# Fitting a nanobody to a dioxygenase's strands and loops

How do you cover a greasy patch without stranding the polar groups around it? This site, on an Fe2OG dioxygenase domain-containing protein from a Legionellales bacterium, mixed hydrophobic strand residues with charged loops. Burying hydrocarbon pays, but a polar group stripped of water needs a new partner.

All structures and binding effects here came from computation, not experiment.

The target: MIIITKKSSEITQHISNEEPVIIVKNFIEEDICNHVRKSSHLFTKKNTPKIGNRNKETFWRIDVLPSKVETERIFRTLCIFPNDKLSIVKTTNPIFNKMAEFQDKYLEFGRHINSNIKRRPQILHYPIGGGFFDWHSHKRFPNNYGLILNLSKKDRDFQQGQTEVILENKKVIKLDDYTDIGDLILFRYDLAHRVAPCDPKEDLVFSDKGRWTAVLPLLS

The starting nanobody, numbered sequentially rather than by an antibody scheme: EVQLVESGGGLVQPGGSLRLSCAASGFSLSKYIMSWVRQAPGKGLEWVSYIIQQLGLTNYADSVKGRFTISRDNSKNTLYLQMNSLRAEDTASYYCARLGAGGRRRSVWGQGTLVTVSS

Predicted complex (target, then binder):
Amino acid sequence: MIIITKKSSEITQHISNEEPVIIVKNFIEEDICNHVRKSSHLFTKKNTPKIGNRNKETFWRIDVLPSKVETERIFRTLCIFPNDKLSIVKTTNPIFNKMAEFQDKYLEFGRHINSNIKRRPQILHYPIGGGFFDWHSHKRFPNNYGLILNLSKKDRDFQQGQTEVILENKKVIKLDDYTDIGDLILFRYDLAHRVAPCDPKEDLVFSDKGRWTAVLPLLS
Amino acid sequence: EVQLVESGGGLVQPGGSLRLSCAASGFSLSKYIMSWVRQAPGKGLEWVSYIIQQLGLTNYADSVKGRFTISRDNSKNTLYLQMNSLRAEDTASYYCARLGAGGRRRSVWGQGTLVTVSS
């Protein structure tokens, strides 16, 4: 059910077999992940957040919804526009380029890109003190697998607040039992998944701690 | 017991003002993200505003920006919504909400207070 590999040569077969979860160990070096995390936090300190998706430039926003409105969530989203001449873009482009190359090589994402469907590079931050994204799922087109790059180190940056997936046999898998900083998680995009509340007994604080991830979905 | 109680709704003419209050008990509202949400008759829930004390940040839906102001008084454990330049489309039940932390910690909602904007 969960495939753990360091070898990219094995990925094609695991995708062909429709394995529900595939973990690529050491996809990005830890020092790069730390630099991206800290630079992303600094960007949020130096810039006021924006609302929605109205900007054509790199920005950040707060994603906060109470229950009953939509899927409940508390996290920060940094939306990267790769052609911007900003230090945060220079810092993050190498990780998103590697993720894009992986997507094109193993997931055929390049075949779905057009004027309407594009890669949307995002850094997500689930803050200490209850940052989370409740249970949800997606359609498998154009994203057959979701990709999550871990940018935080468990037991240093957070204690609780892992990605969880419900398998078809209803078993709940806690992905941080198998992954840590710099690992890439692939999961079938229609599986129910969440980010559990990040250290929910602590007071809410928006620091460079908590759970940081990079994601690269194809979105309209 | 955790509770939110809204008050201050009523009938007001277009262009008028109202101040809604949300008294919190059983928790310190300064430690949570607090929000106002409204529901017009026969419509779905629409987010109005939130306040995040940890970031010194307030934010508003486009439909109310520049007219509504969210604030809090921590000594009274009370959230406020100052509504100015009211319009007929602002007619709704207004709810105060404390955001939860996923499935084990539900958002806490008040029972709402009705605002009717009518000439």

At each step, a script edited the best design so far, which also served as the comparison.

## Step 1: Asn59Leu + Leu99Trp + Gly102Leu

In a word, the prediction for these edits was "worse". In the binder's third binding loop, CDR3, Trp99 reached beyond leucine's contacts to target Glu72, Arg73 and Phe132. But neighbouring Gly100 lost its backbone hydrogen bond to target Glu72, suggesting that added bulk disturbed the loop.

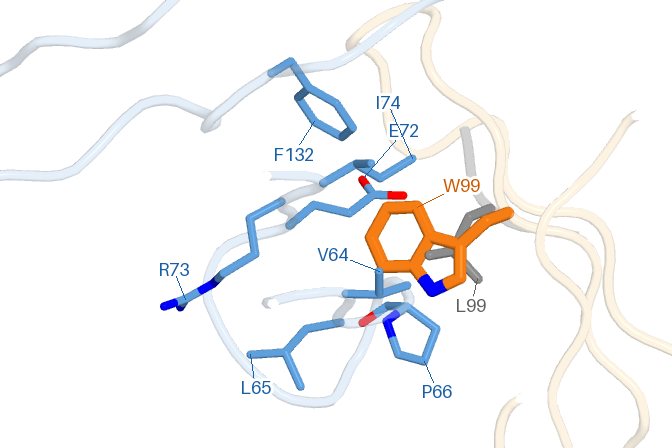
Leu99Trp near target Glu72, Arg73 and Phe132, with the old side chain gray, the new one orange and target residues blue. Dashes in these pictures mark polar contacts in a single prediction; only those that persist from model to model count as bonds in the text.

## Step 2: Ile33Glu + Leu55Phe + Gly102Phe + Arg105Glu

Against the target, this set made for a far worse predicted binder, with no reliable pose. Ile33, in CDR1, had rested on target Val64, Ile74 and Leu204. A carboxylate would plausibly suit that hydrophobic patch poorly, though any of the edits could have contributed.

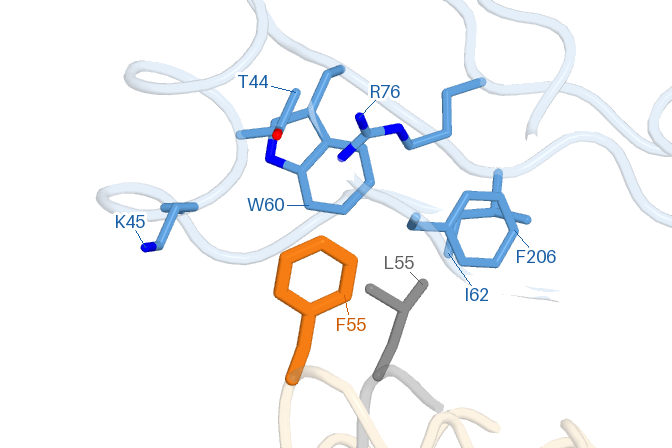
Leu55Phe near target Trp60, Ile62 and Phe206.

## Step 3: Ala97Phe + Gly103Arg + Ser107Lys

This variant was modelled as a worse binder than the best design so far. In CDR3, Ser107 had hydrogen-bonded to target Ser67 and Glu72, whereas the longer lysine found no steady partner. A new salt bridge from binder Arg105 to target Asp134 apparently did not compensate.

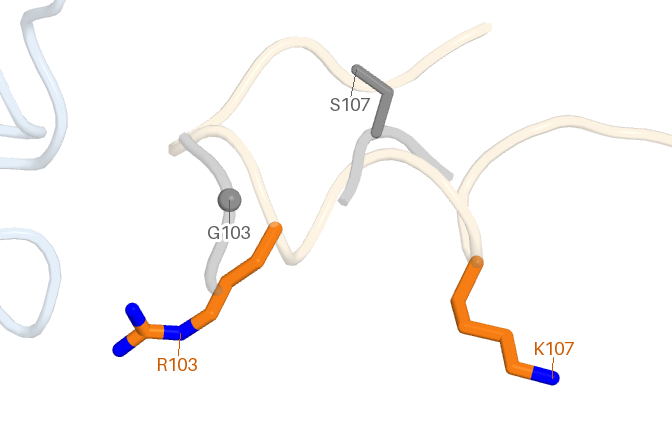
Ser107Lys and Gly103Arg, with the old binder laid onto the new pose and no target residue close enough to draw.

## Step 4: Arg106Gly + Ser107Thr

For this pair, binding was expected to rise. Thr107 retained a hydroxyl, still bonded to target Glu72 and the Ser67 backbone, and added a bond from its own backbone to Glu72. Arg106 had held no steady contact, and glycine may have let the loop settle. Both edits were carried forward.

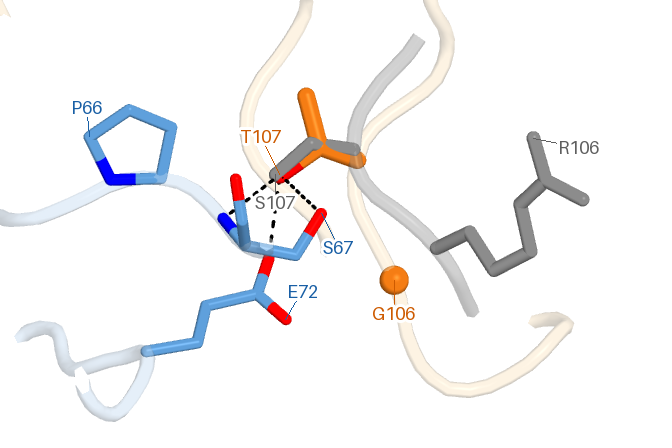
Ser107Thr and Arg106Gly beside target Pro66, Ser67 and Glu72.

## Step 5: Ile33Phe + Ala101His + Gly106Asn

This variant's affinity was estimated to be far below that of the best design so far. Phe33 kept isoleucine's partners and reached target Phe206, but binder Ile52 lost that same residue, perhaps crowded out. Framework Trp109 also lost its hydrogen bond to target Ser67.

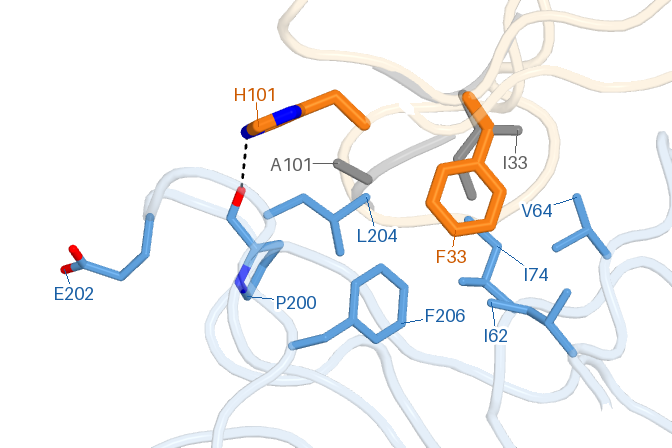
Ile33Phe and Ala101His with target Val64, Ile74, Pro200, Leu204 and Phe206.

## Step 6: Ser35Thr + Ile52Leu + Leu57Val

The computed verdict was that binding worsened. In CDR2, Leu52 kept target Ile62 and Phe206, while the shorter Val57 traded target Pro49 for Ile62. The pose shifted and framework Leu45 left target Lys68, so even conservative swaps seemed able to unsettle the fit.

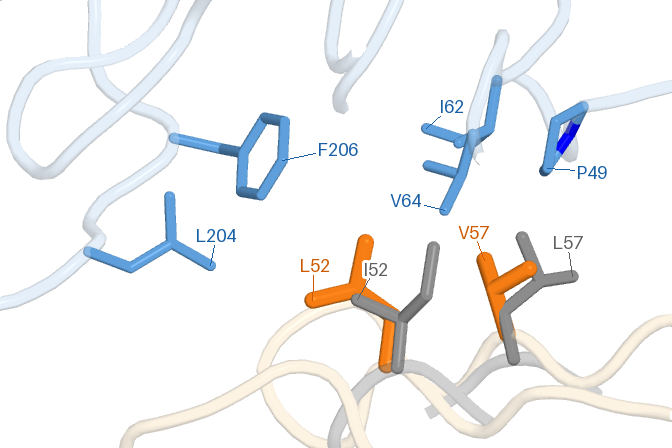
Ile52Leu and Leu57Val near target Pro49, Ile62 and Phe206.

## Step 7: Ile33Pro + Ser35Arg + Gly102Ala

The prediction here came down to "much worse". Pro33 gave up target Val64, and the long Arg35 pressed against target Leu65. Binder Trp109 lost its hold on target Pro66, Ser67 and Lys68, possibly because arginine wedged that loop away.

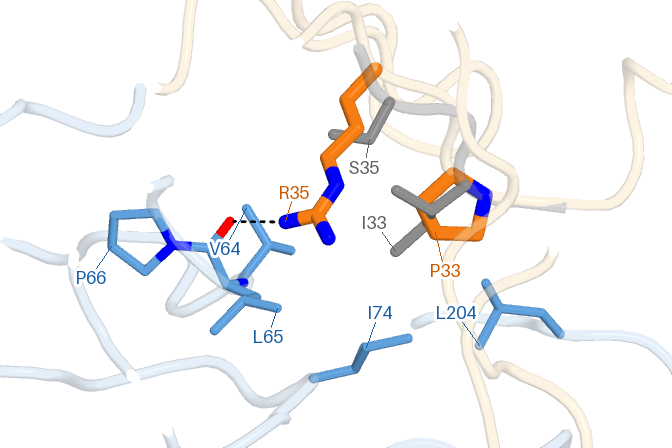
Ile33Pro and Ser35Arg near target Val64, Leu65, Pro66 and Ile74.

## Step 8: Leu99Ile + Ala101Pro + Gly103Ser

These CDR3 edits made for a better predicted binder. Ile99 held target Val64 and Pro66 and regained Leu65 and Ile74, which leucine had lost in step 4. Pro101 packed against target Pro197 and Pro200, which alanine had only grazed, and may have stiffened the loop. Ser103 brushed target Arg194. All three were kept.

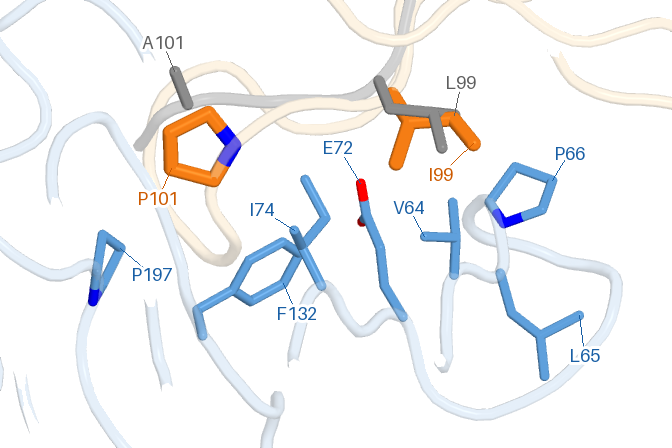
Leu99Ile and Ala101Pro with target Val64, Leu65, Pro66, Ile74 and Pro197.

## Step 9: Lys31Ser + Leu55Lys + Gly100Leu

This variant was modelled as a far worse binder, and no dependable pose emerged. The edits removed Lys31's salt bridge to target Asp203, put a charge where Leu55 had met target Phe206, and added bulk at Gly100. Any could have been costly.

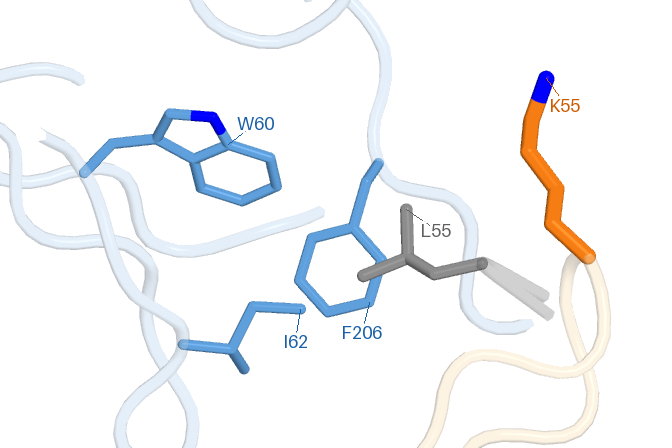
Leu55Lys near target Trp60, Ile62 and Phe206.

## Step 10: Leu57His + Pro101Met + Arg104Ser + Gly106Leu

With these edits, binding was expected to fall. Met101 spread onto target Gly130 and Phe132, and Ser104 met target Pro197. However, binder Gly100 lost its bond to target Glu72, and Thr107 its bond to the target Ser67 backbone. The extra packing seemingly came at the expense of polar anchors.

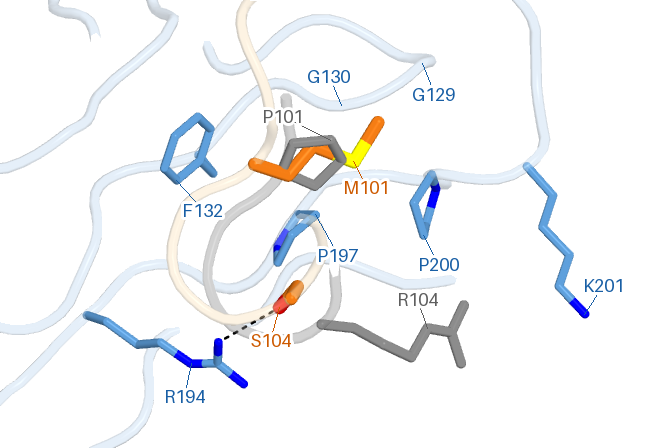
Pro101Met and Arg104Ser near target Gly130, Phe132, Pro197 and Pro200.

## Step 11: Gly100Leu + Pro101Arg

Estimated affinity was far lower than for the best design so far. Arg101 formed a salt bridge with target Asp134, but Leu100 lacked glycine's backbone bond to target Glu72, and binder Thr107 let go of target Ser67. CDR3 had probably been pulled out of register.

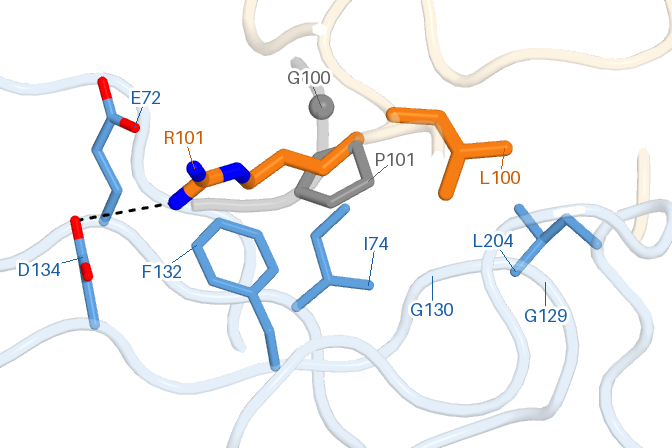
Pro101Arg and Gly100Leu near target Glu72, Gly130, Phe132 and Asp134.

## Step 12: Ile52Thr + Gly100Leu + Ser103Ala

The predicted verdict was sharply weakened binding, without a trustworthy pose. Threonine brought a hydroxyl where Ile52 had lain against hydrophobic target Ile62 and Phe206. Gly100Leu was also shared with steps 9 and 11, making it a suspect, though it was never tested alone.

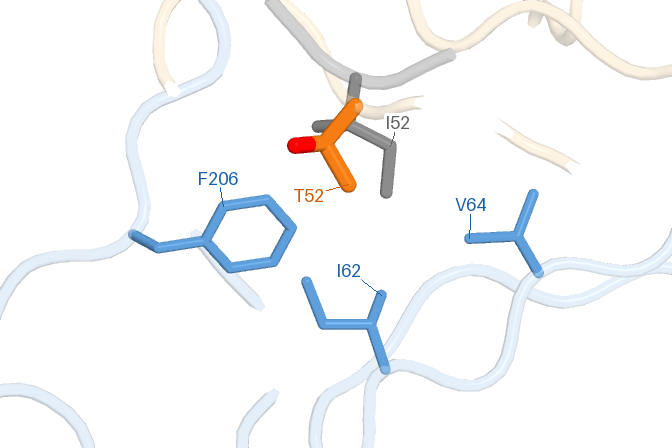
Ile52Thr beside target Ile62, Val64 and Phe206.

## Step 13: Ile33Asp + Asn59Trp + Gly102His + Gly106Tyr

"Far worse" summed up this prediction, and the pose was again uncertain. As in step 2, an acid replaced the binder's hydrophobic Ile33. Bulky rings also replaced two CDR3 glycines and Asn59, which had touched target Ile51, so the cause could not be isolated.

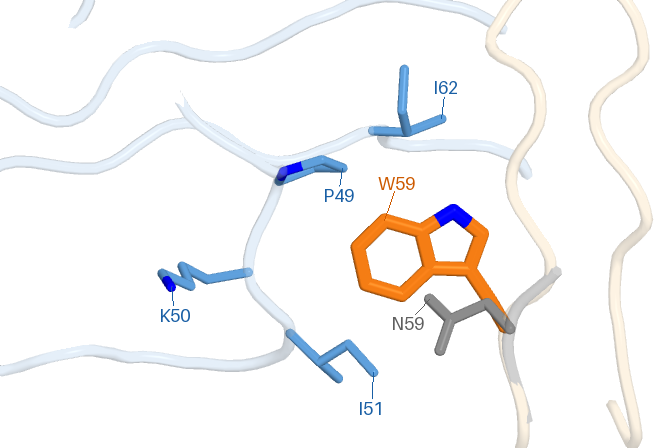
Asn59Trp near target Pro49, Lys50, Ile51 and Ile62, with the variant laid onto the earlier design's pose.

## Step 14: Ile33Leu + Tyr50Arg + Gly106Arg

This combination made for a much poorer predicted binder. Leu33 kept isoleucine's partners, and Arg106, like glycine, only skimmed target Glu72. In CDR2, Arg50 lost tyrosine's contact with target Ile62 but hydrogen-bonded to the target Val64 backbone. Partly burying its charge may have hurt, but the contacts did not explain so large a drop.

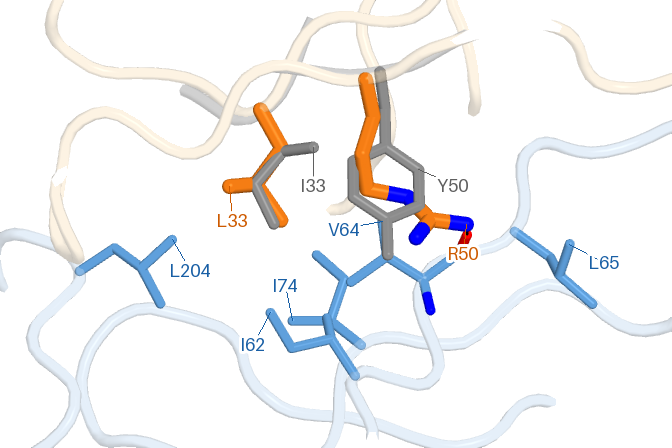
Ile33Leu and Tyr50Arg near target Ile62, Val64, Ile74 and Leu204.

## Step 15: Gly100Tyr + Gly102Lys

This variant was computed to bind far worse than the best design so far. Yet Tyr100 kept the backbone bond to target Glu72, Lys102 gained a salt bridge to target Asp203, and only binder Ile99's contact with target Leu65 disappeared. The contacts offered little explanation; perhaps the loop needed backbone angles that glycine adopts easily.

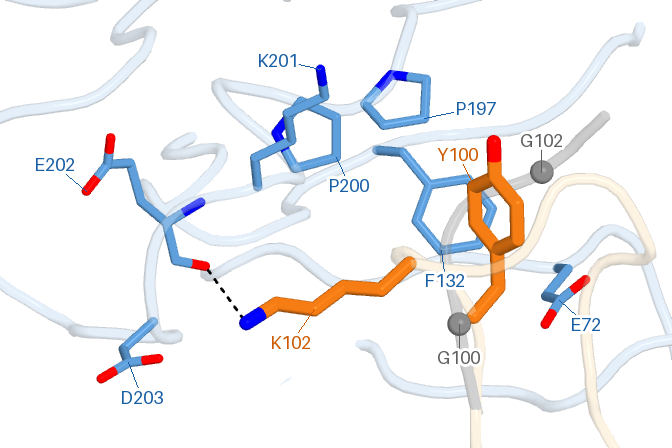
Gly102Lys and Gly100Tyr near target Glu72, Phe132, Pro197 and Asp203, with the old binder laid onto the new pose.

## Step 16: Ser28Thr + Leu29Phe + Tyr50Asn + Arg104Pro

For this set, binding was expected to strengthen. Only Asn50 steadily touched the target, giving up Ile62 and hydrogen-bonding to the Val64 backbone as arginine had, but without its charge or length. Binder Trp47, Ile52 and Leu55 gained target Leu65, Val64 and Trp60, respectively. The smaller residue may have allowed closer packing, though the other edits could have shaped the loops. All four were kept.

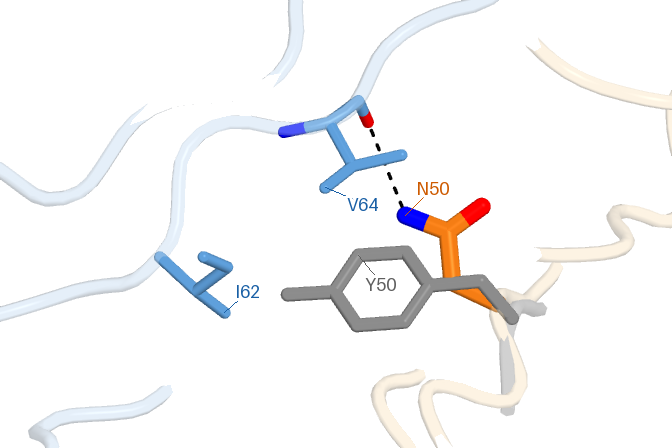
Tyr50Asn beside target Ile62 and Val64.

## What this target wants

The best design overall combined the edits from steps 4, 8 and 16, and was predicted to bind far better than the starting nanobody.

Its sequence: EVQLVESGGGLVQPGGSLRLSCAASGFTFSKYIMSWVRQAPGKGLEWVSNIIQQLGLTNYADSVKGRFTISRDNSKNTLYLQMNSLRAEDTASYYCARIGPGSPRGTVWGQGTLVTVSS

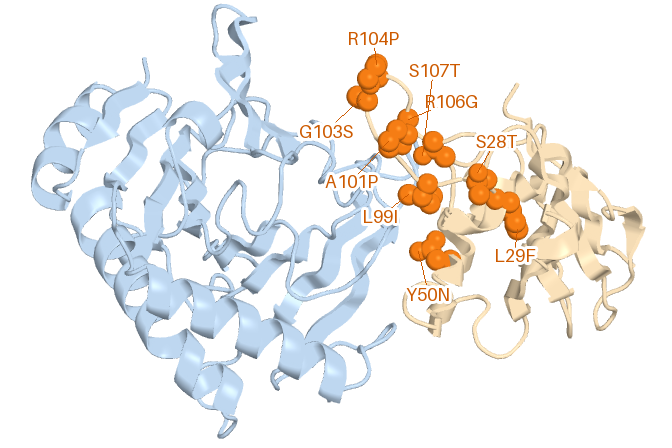
The final complex, with the target pale blue, the binder pale orange and side chains that differ from the start as orange spheres.

The predictions favored medium-sized aliphatic side chains over the hydrophobic patch: binder Ile33 and Ile99 on target Val64 and Ile74, and binder Ile52 and Leu55 on target Ile62 and Phe206. Framework Val37, Leu45, Trp47 and Trp109 supported the target loop from Leu65 to Val69.

Polar target groups favored compact partners: binder Asn50 for the Val64 backbone, Thr107 for Ser67 and Glu72, and Ser103, which ended up bonded to Asp134 and Arg194. Binder Lys31 supplied the salt bridge to target Asp203. In CDR3, the predictions preferred glycine at 100, 102 and 106 and proline at 101.

They argued against charges on the hydrophobic patch, replacing binder Ile33, and adding CDR3 bulk just to gain contacts. Because every edit came with others, these remained inferences from combinations.